# Fitting a nanobody to a DUF6855 protein

How does a binder grip a surface where greasy side chains sit among acids and exposed backbone? It must cover the nonpolar parts while giving partners to the polar groups it takes away from water. That is the problem posed by this site on a bacterial DUF6855 domain-containing protein, where helix, strand and loop meet.

Target sequence: MIQKLYTPSKRKTFHFGFSLDDEFITITTEKGYEHQYLKRALEDLYLWLWEEKQGGWVFLGSTGEENTPQPETVEAWARAKENPIGGFYGITAGRKGRFSSYIPSILEFQGFAEIENKSQNIRMRALSA

Starting nanobody (VHH): EVQLVESGGGLVQAGGSLRLSCAASGFTFSLAGFYWYRQAPGKEREWVAAIGQDGTTLYADSVKGRFTISRDNSKNTVYLQMNSLKPEDTAVYYCNVKFKDSGGKWEDYWGQGTQVTVSS

Folding the sequences together gives this model.
């Protein structure tokens, strides 16, 4: 399945799908650039938002691989040595960043998370009971 | 009116299996994500598994490898296949769905629950 979504900012679209071996999320941008992230990121991010952040709001902090994301953001977590895989969920050389430009929209599409875009600083939380 | 009706609970020996069902109506089933929760006596309700509108599944660590969530969009039904059951799985199991209302607020709907009892 290939699905078209908006980025959390709503300024751009992308397509996402899963690799045939079901191990990766493949992102294709409007300009045709491809990014890949470990599929386990969906579950790992959900559990972090739900269990560690208690369903609270977390800023996205989206930025490219070459830049340091703000602490305590989704982007920072997605590269942190303390996350479940010990590093970057992004696997495409030169395009390991911007995790938080795509993965949050996928969780929201799936019905697992909510994104709030009221200001310059976009944030998300796990949907919980 | 949104309705979720769980069924399939019962008494089973440790090591056994059960399949729970959650029949849903009153909304567009194929566009919704679904959750299973459980609550044991004297404990807080805990999340067990979830399935997204695209079929992506999520599991709590305590049930990984033993439980499988699935959906059949043609029957408007969500399932929880529970294998290798343990006494600590004893609980009332609840189906849950969440909707975003017209004002952009998330609301949830719950079933009445189905009792699962695992004897040692």

Numbering runs sequentially along each chain, without an antibody scheme. All structures and binding effects here are predictions, and none has been measured. Each design makes substitutions in the incumbent, the best binder so far, and is compared with it.

## D to T at position 54

Problem: If we change D to T at position 54, should we expect the binder to improve?

Solution: No, expect a steep decline. In CDR2, D54 packs against target F109 and Q110 and hydrogen-bonds to Q110. With threonine, no reliable complex emerges. Its branched, neutral side chain probably cannot reproduce the carboxylate's bonding geometry.

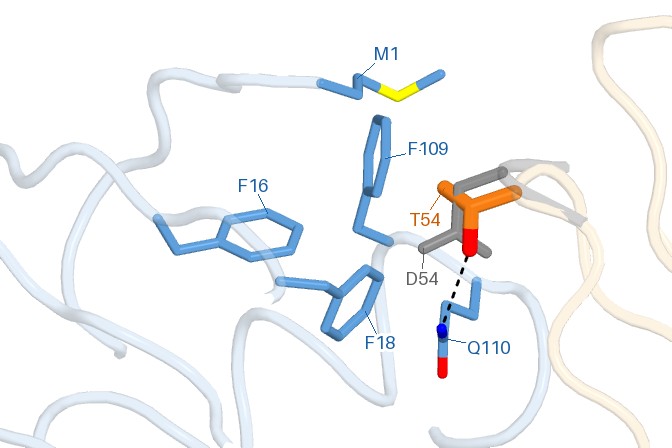
D to T at position 54 near target F109 and Q110, with the old side chain gray, the new one orange and target residues blue. Throughout, dashed lines are the polar contacts of just the one model drawn; some don't hold up in repeat predictions, and the text doesn't count them.

## L to P at position 58

Problem: Does L to P at position 58 give better predicted affinity than the incumbent has?

Solution: No, far poorer. L58, in CDR2, lies against target E43, Y46 and F112, and the proline design has no dependable placement. Proline lacks leucine's reach and a backbone NH, so both packing and the local strand may suffer.

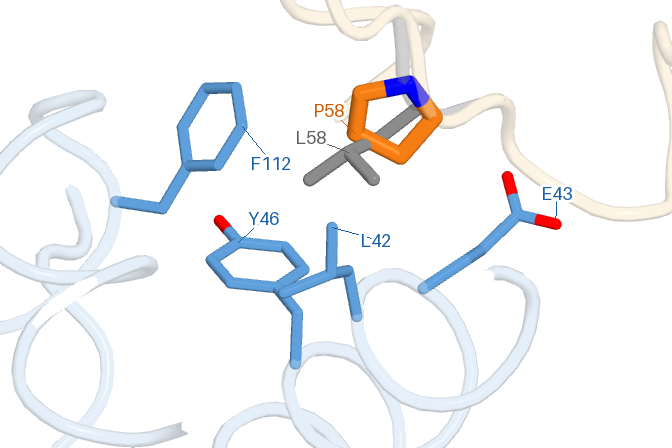
L to P at position 58, laid onto the earlier pose, beside target E43, Y46 and F112.

## Y to N at position 35, K to R at position 98

Problem: How do Y to N at position 35 and K to R at position 98 alter the modelled interaction?

Solution: It is greatly diminished. Y35, in CDR1, hydrogen-bonds to the target's G111 backbone and touches F112, while K98, in CDR3, rests on target L127 and S128. Asparagine is shorter than tyrosine and arginine bulkier than lysine, but the resulting pose is too uncertain to implicate either.

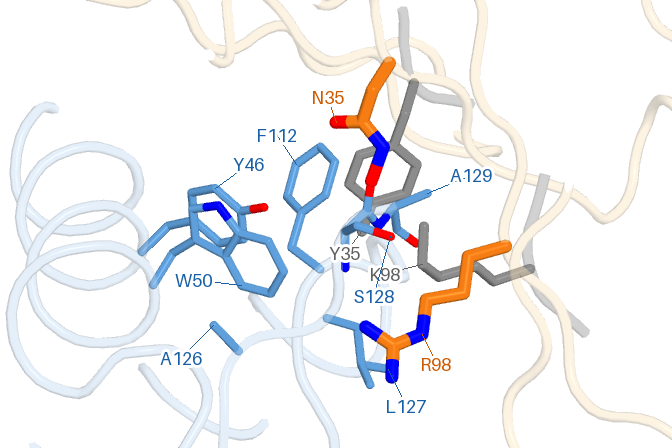
Y to N at position 35 and K to R at position 98, with target F112, L127 and S128.

## G to P at position 33, D to P at position 54

Problem: Should we expect improvement from G to P at position 33 with D to P at position 54?

Solution: No, expect a large decline. G33, in CDR1, only grazes target Q110, whereas D54 hydrogen-bonds to it. Proline cannot supply that side-chain bond, and either ring could distort its loop. No convincing complex remains to distinguish these explanations.

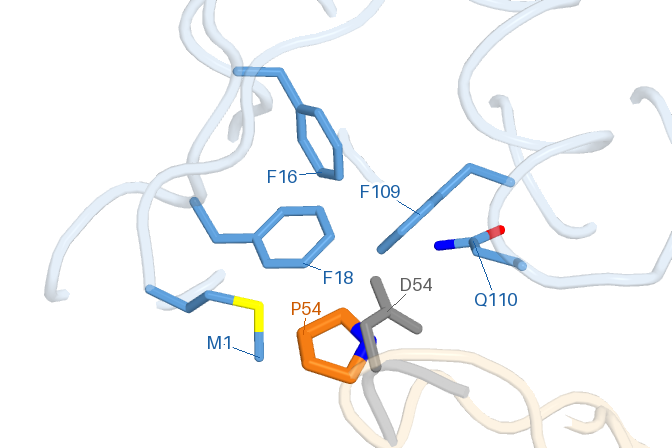
D to P at position 54, laid onto the earlier pose, near target F109 and Q110.

## K to R at position 98

Problem: Does K to R at position 98, by itself, raise predicted affinity?

Solution: No, it falls sharply, and the binding mode becomes uncertain. The charge is unchanged, so shape is the likely issue: arginine's broad tip may not fit where lysine meets target L127 and S128. This substitution could account for the earlier paired loss, leaving N35 unjudged.

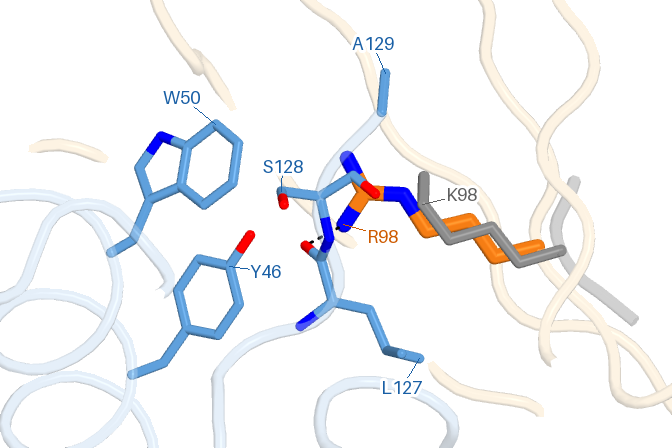
K to R at position 98 beside target L127, S128 and A129.

## Y to I at position 35, W to K at position 106

Problem: What do Y to I at position 35 and W to K at position 106 do to the computed interaction?

Solution: They weaken it severely. Isoleucine lacks the hydroxyl that bonds to target G111, and lysine replaces a broad CDR3 ring lying on target E114 and L127. Lysine could in principle pair with E114, but no trustworthy pose supports that, and either substitution may be responsible.

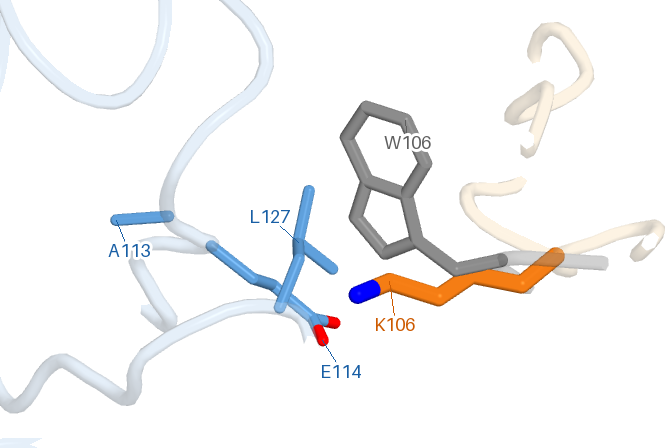
W to K at position 106, laid onto the earlier pose, near target E114 and L127.

## L to E at position 31, Q to R at position 53

Problem: If we introduce L to E at position 31 and Q to R at position 53, should we expect improvement?

Solution: Yes, improvement is expected, and this design becomes the incumbent. In CDR2, Q53 packs on target F109 and hydrogen-bonds to its backbone. R53 gives up that bond but packs on both F109 and Q110, keeping the backbone-to-backbone bond with Q110. Position 31, in CDR1, makes no lasting contact as either residue. Arginine's wider coverage may help, though the two substitutions share the credit.

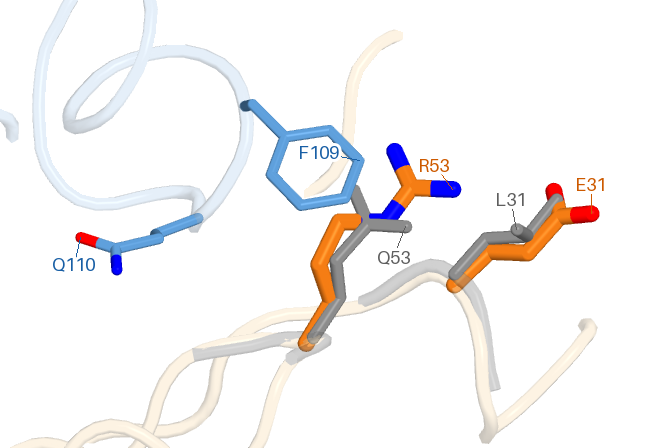
Q to R at position 53 and L to E at position 31, with target F109 and Q110.

## L to M at position 58, K to L at position 98

Problem: Do L to M at position 58 and K to L at position 98 give better predicted affinity?

Solution: No, much poorer, with no settled pose. Methionine trades leucine's branched shape for a flexible chain at target Y46 and F112, while L98 removes length and charge beside target L127 and S128. Both new residues are hydrophobic, which suggests that greasiness alone is insufficient for at least one position.

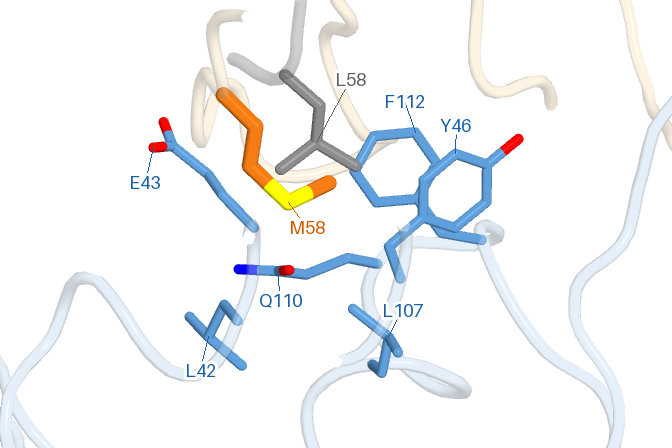
L to M at position 58 among target E43, Y46 and F112.

## Y to K at position 35, G to R at position 52

Problem: How do Y to K at position 35 and G to R at position 52 affect the modelled interaction?

Solution: It is greatly diminished, and the binder cannot be placed with confidence. Lysine removes the tyrosine that bonds to target G111. Arginine adds a long, charged chain where G52, in CDR2, just brushes target Q110 and F112. Lost bonding and crowding are both plausible.

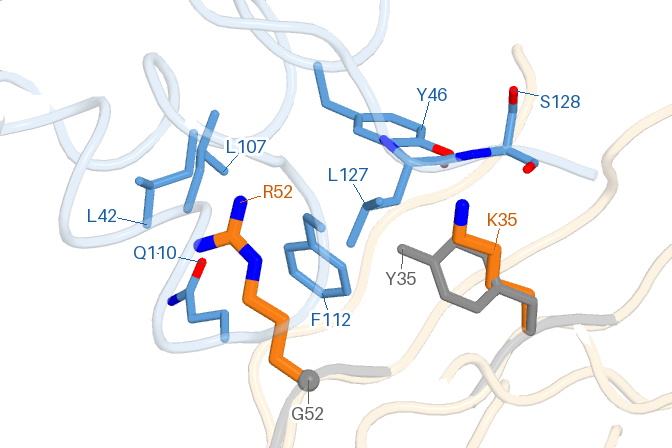
Y to K at position 35 and G to R at position 52, laid onto the earlier pose, near target Y46, Q110 and F112.

## A to Y at position 50, T to Y at position 57

Problem: Should we expect A to Y at position 50 with T to Y at position 57 to improve the binder?

Solution: No, expect a major decline. In CDR2, A50 already packs on target F112, and T57 skims target E43. A ring may not fit where a methyl group suffices, but the complex is too doubtful to single out either tyrosine.

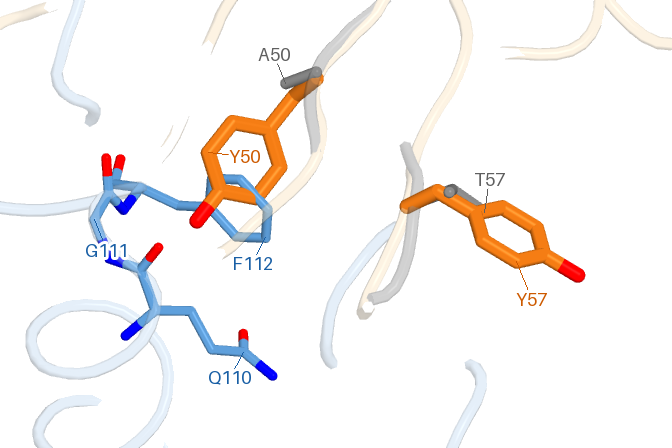
A to Y at position 50 and T to Y at position 57, laid onto the earlier pose, with target Q110, G111 and F112.

## L to G at position 58, W to H at position 106

Problem: Is predicted affinity better with L to G at position 58 and W to H at position 106?

Solution: No, it is far poorer, and no credible pose appears. Glycine deletes the side chain touching target E43, Y46 and F112. Histidine shrinks the ring that now covers target G111, E114 and L127. Lost packing at either place could explain this.

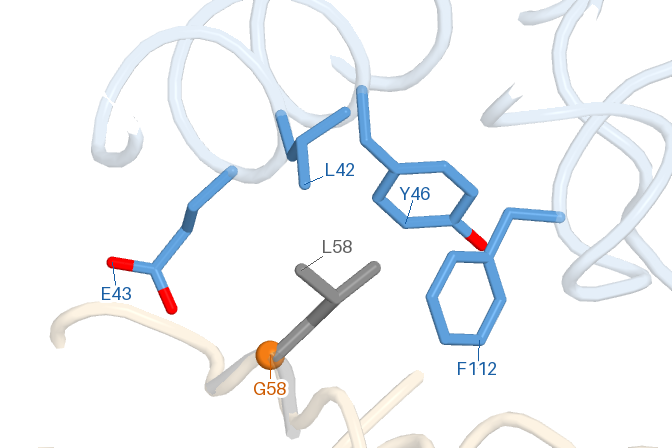
L to G at position 58, laid onto the earlier pose, beside target E43, Y46 and F112.

## G to A at position 33

Problem: How does G to A at position 33 alter the predicted interaction?

Solution: It is enhanced, and this design becomes the incumbent. Where glycine only grazes target Q110, alanine packs on target G111. Its methyl group probably fills a small gap and may steady CDR1. An unfavorable close approach between binder D61 and target E51, both acidic, also disappears.

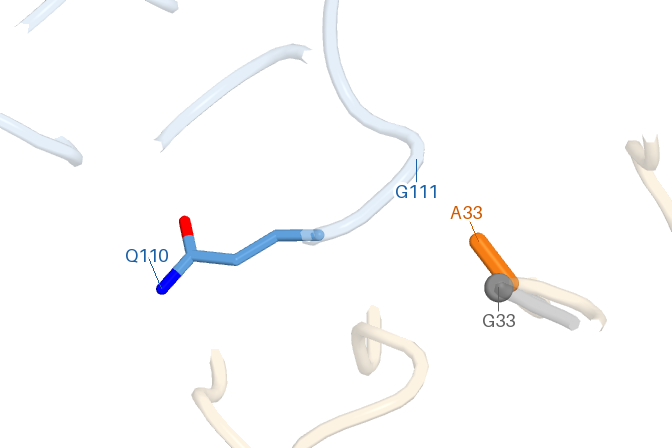
G to A at position 33 beside target Q110 and G111.

## I to V at position 51

Problem: If we change I to V at position 51, should we expect improvement?

Solution: No, expect no meaningful change, so the incumbent stays. Both versions of this CDR2 residue make only glancing contact with target F112. Isoleucine's extra carbon apparently contributes little.

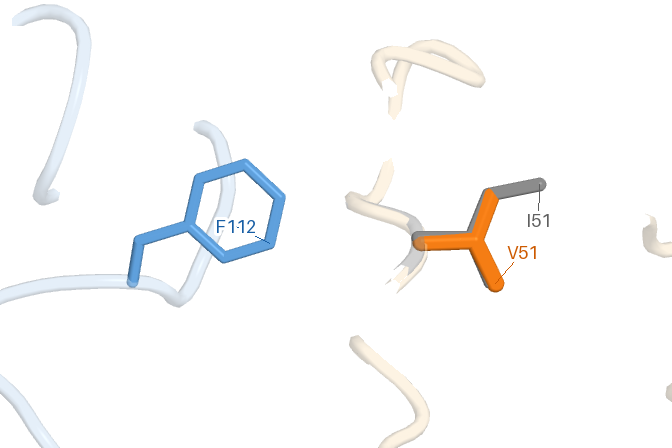
I to V at position 51 near target F112.

## G to V at position 52, L to K at position 58

Problem: Do G to V at position 52 and L to K at position 58 improve predicted affinity?

Solution: No, it is much poorer, with the pose left unresolved. Valine adds branched bulk next to target Q110 and F112. Lysine might reach target E43, but it also brings charge to where leucine packs on Y46 and F112. Either could be costly.

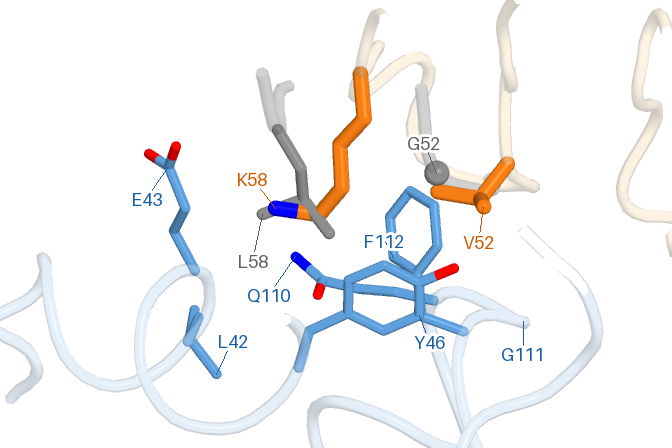
G to V at position 52 and L to K at position 58, with target E43, Y46, Q110 and F112.

## Y to N at position 35, T to P at position 56

Problem: How does the computed interaction respond to Y to N at position 35 with T to P at position 56?

Solution: It is severely diminished, leaving no reliable arrangement. Y35 now packs on target Y46 and hydrogen-bonds to the G111 and L127 backbones, which asparagine is probably too short to span. T56, in CDR2, packs on target Q110 and F112 and bonds to Q110, using a hydroxyl that proline lacks. Their separate costs are unknown.

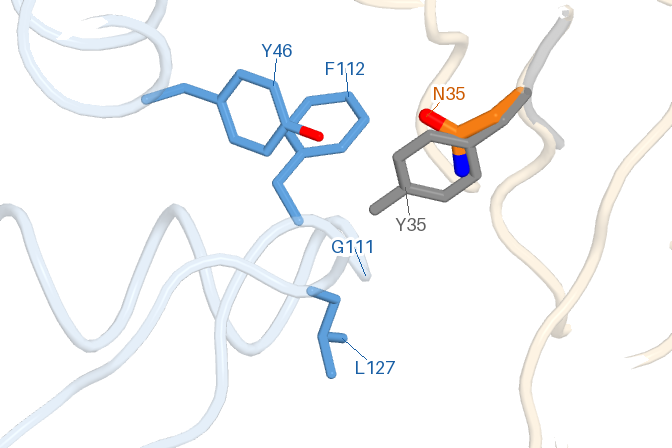
Y to N at position 35, laid onto the earlier pose, among target Y46, G111 and L127.

## G to A at position 52

Problem: Should we expect G to A at position 52 to improve the binder?

Solution: No, expect a decline. Alanine packs on target Q110 and F112, which glycine only brushes. However, binder D54 loses its packing on target F109, and T56 loses its packing on Q110 and F112. The methyl group seems to wedge CDR2 away, consistent with the poor designs carrying valine or arginine here.

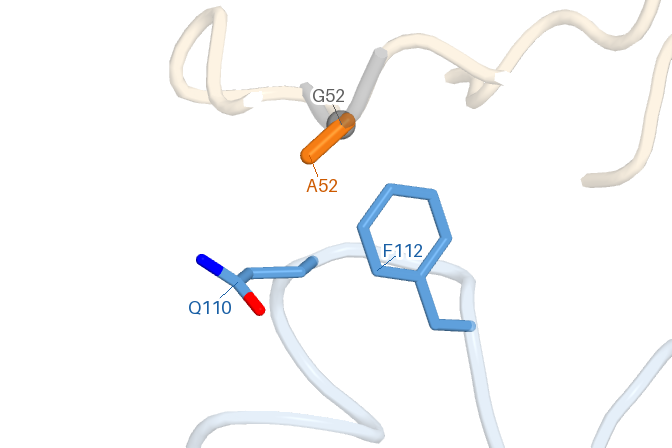
G to A at position 52 beside target Q110 and F112.

## What this target wants

The best design carries L to E at position 31, G to A at position 33 and Q to R at position 53, and is predicted to bind far better than the start.

Final sequence: EVQLVESGGGLVQAGGSLRLSCAASGFTFSEAAFYWYRQAPGKEREWVAAIGRDGTTLYADSVKGRFTISRDNSKNTVYLQMNSLKPEDTAVYYCNVKFKDSGGKWEDYWGQGTQVTVSS

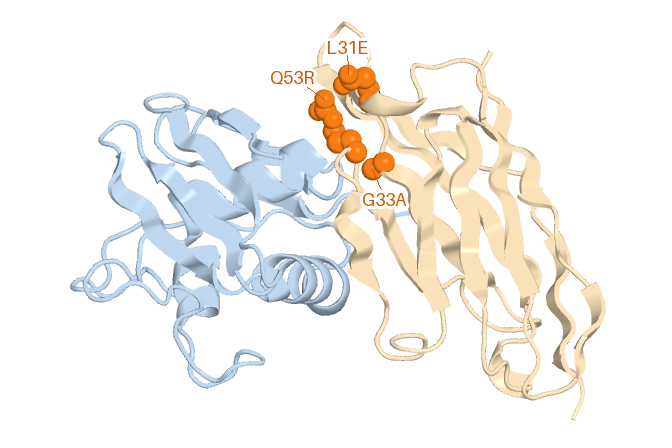
The final complex, with the target pale blue, the binder pale orange and side chains differing from the start as orange spheres.

The predictions favor a close fit around target F109 to F112. That means small residues at A33 and A50, no side chain at G52, and D54 and T56 to hydrogen-bond with target Q110. The long R53 is favored in company with E31.

They also favor keeping hydrophobic L58 against target Y46 and F112, and aromatic Y35 reaching the target backbone. Slender K98 and broad W106 cover the region around target L127. Binder contacts never varied here complete the interface: W47 on target Y46, L47 and W50, Y37 and W110 on target A129, and the Y59 backbone and K64 charge at target E43.

The clearest substitutions to avoid, each predicted to hurt by itself, are alanine at 52, threonine at 54, proline at 58 and arginine at 98. Replacements of Y35, A50, T56 and W106 fare badly too, though only in pairs. Added bulk is favored where it seems to fill a gap without displacing the neighboring contacts.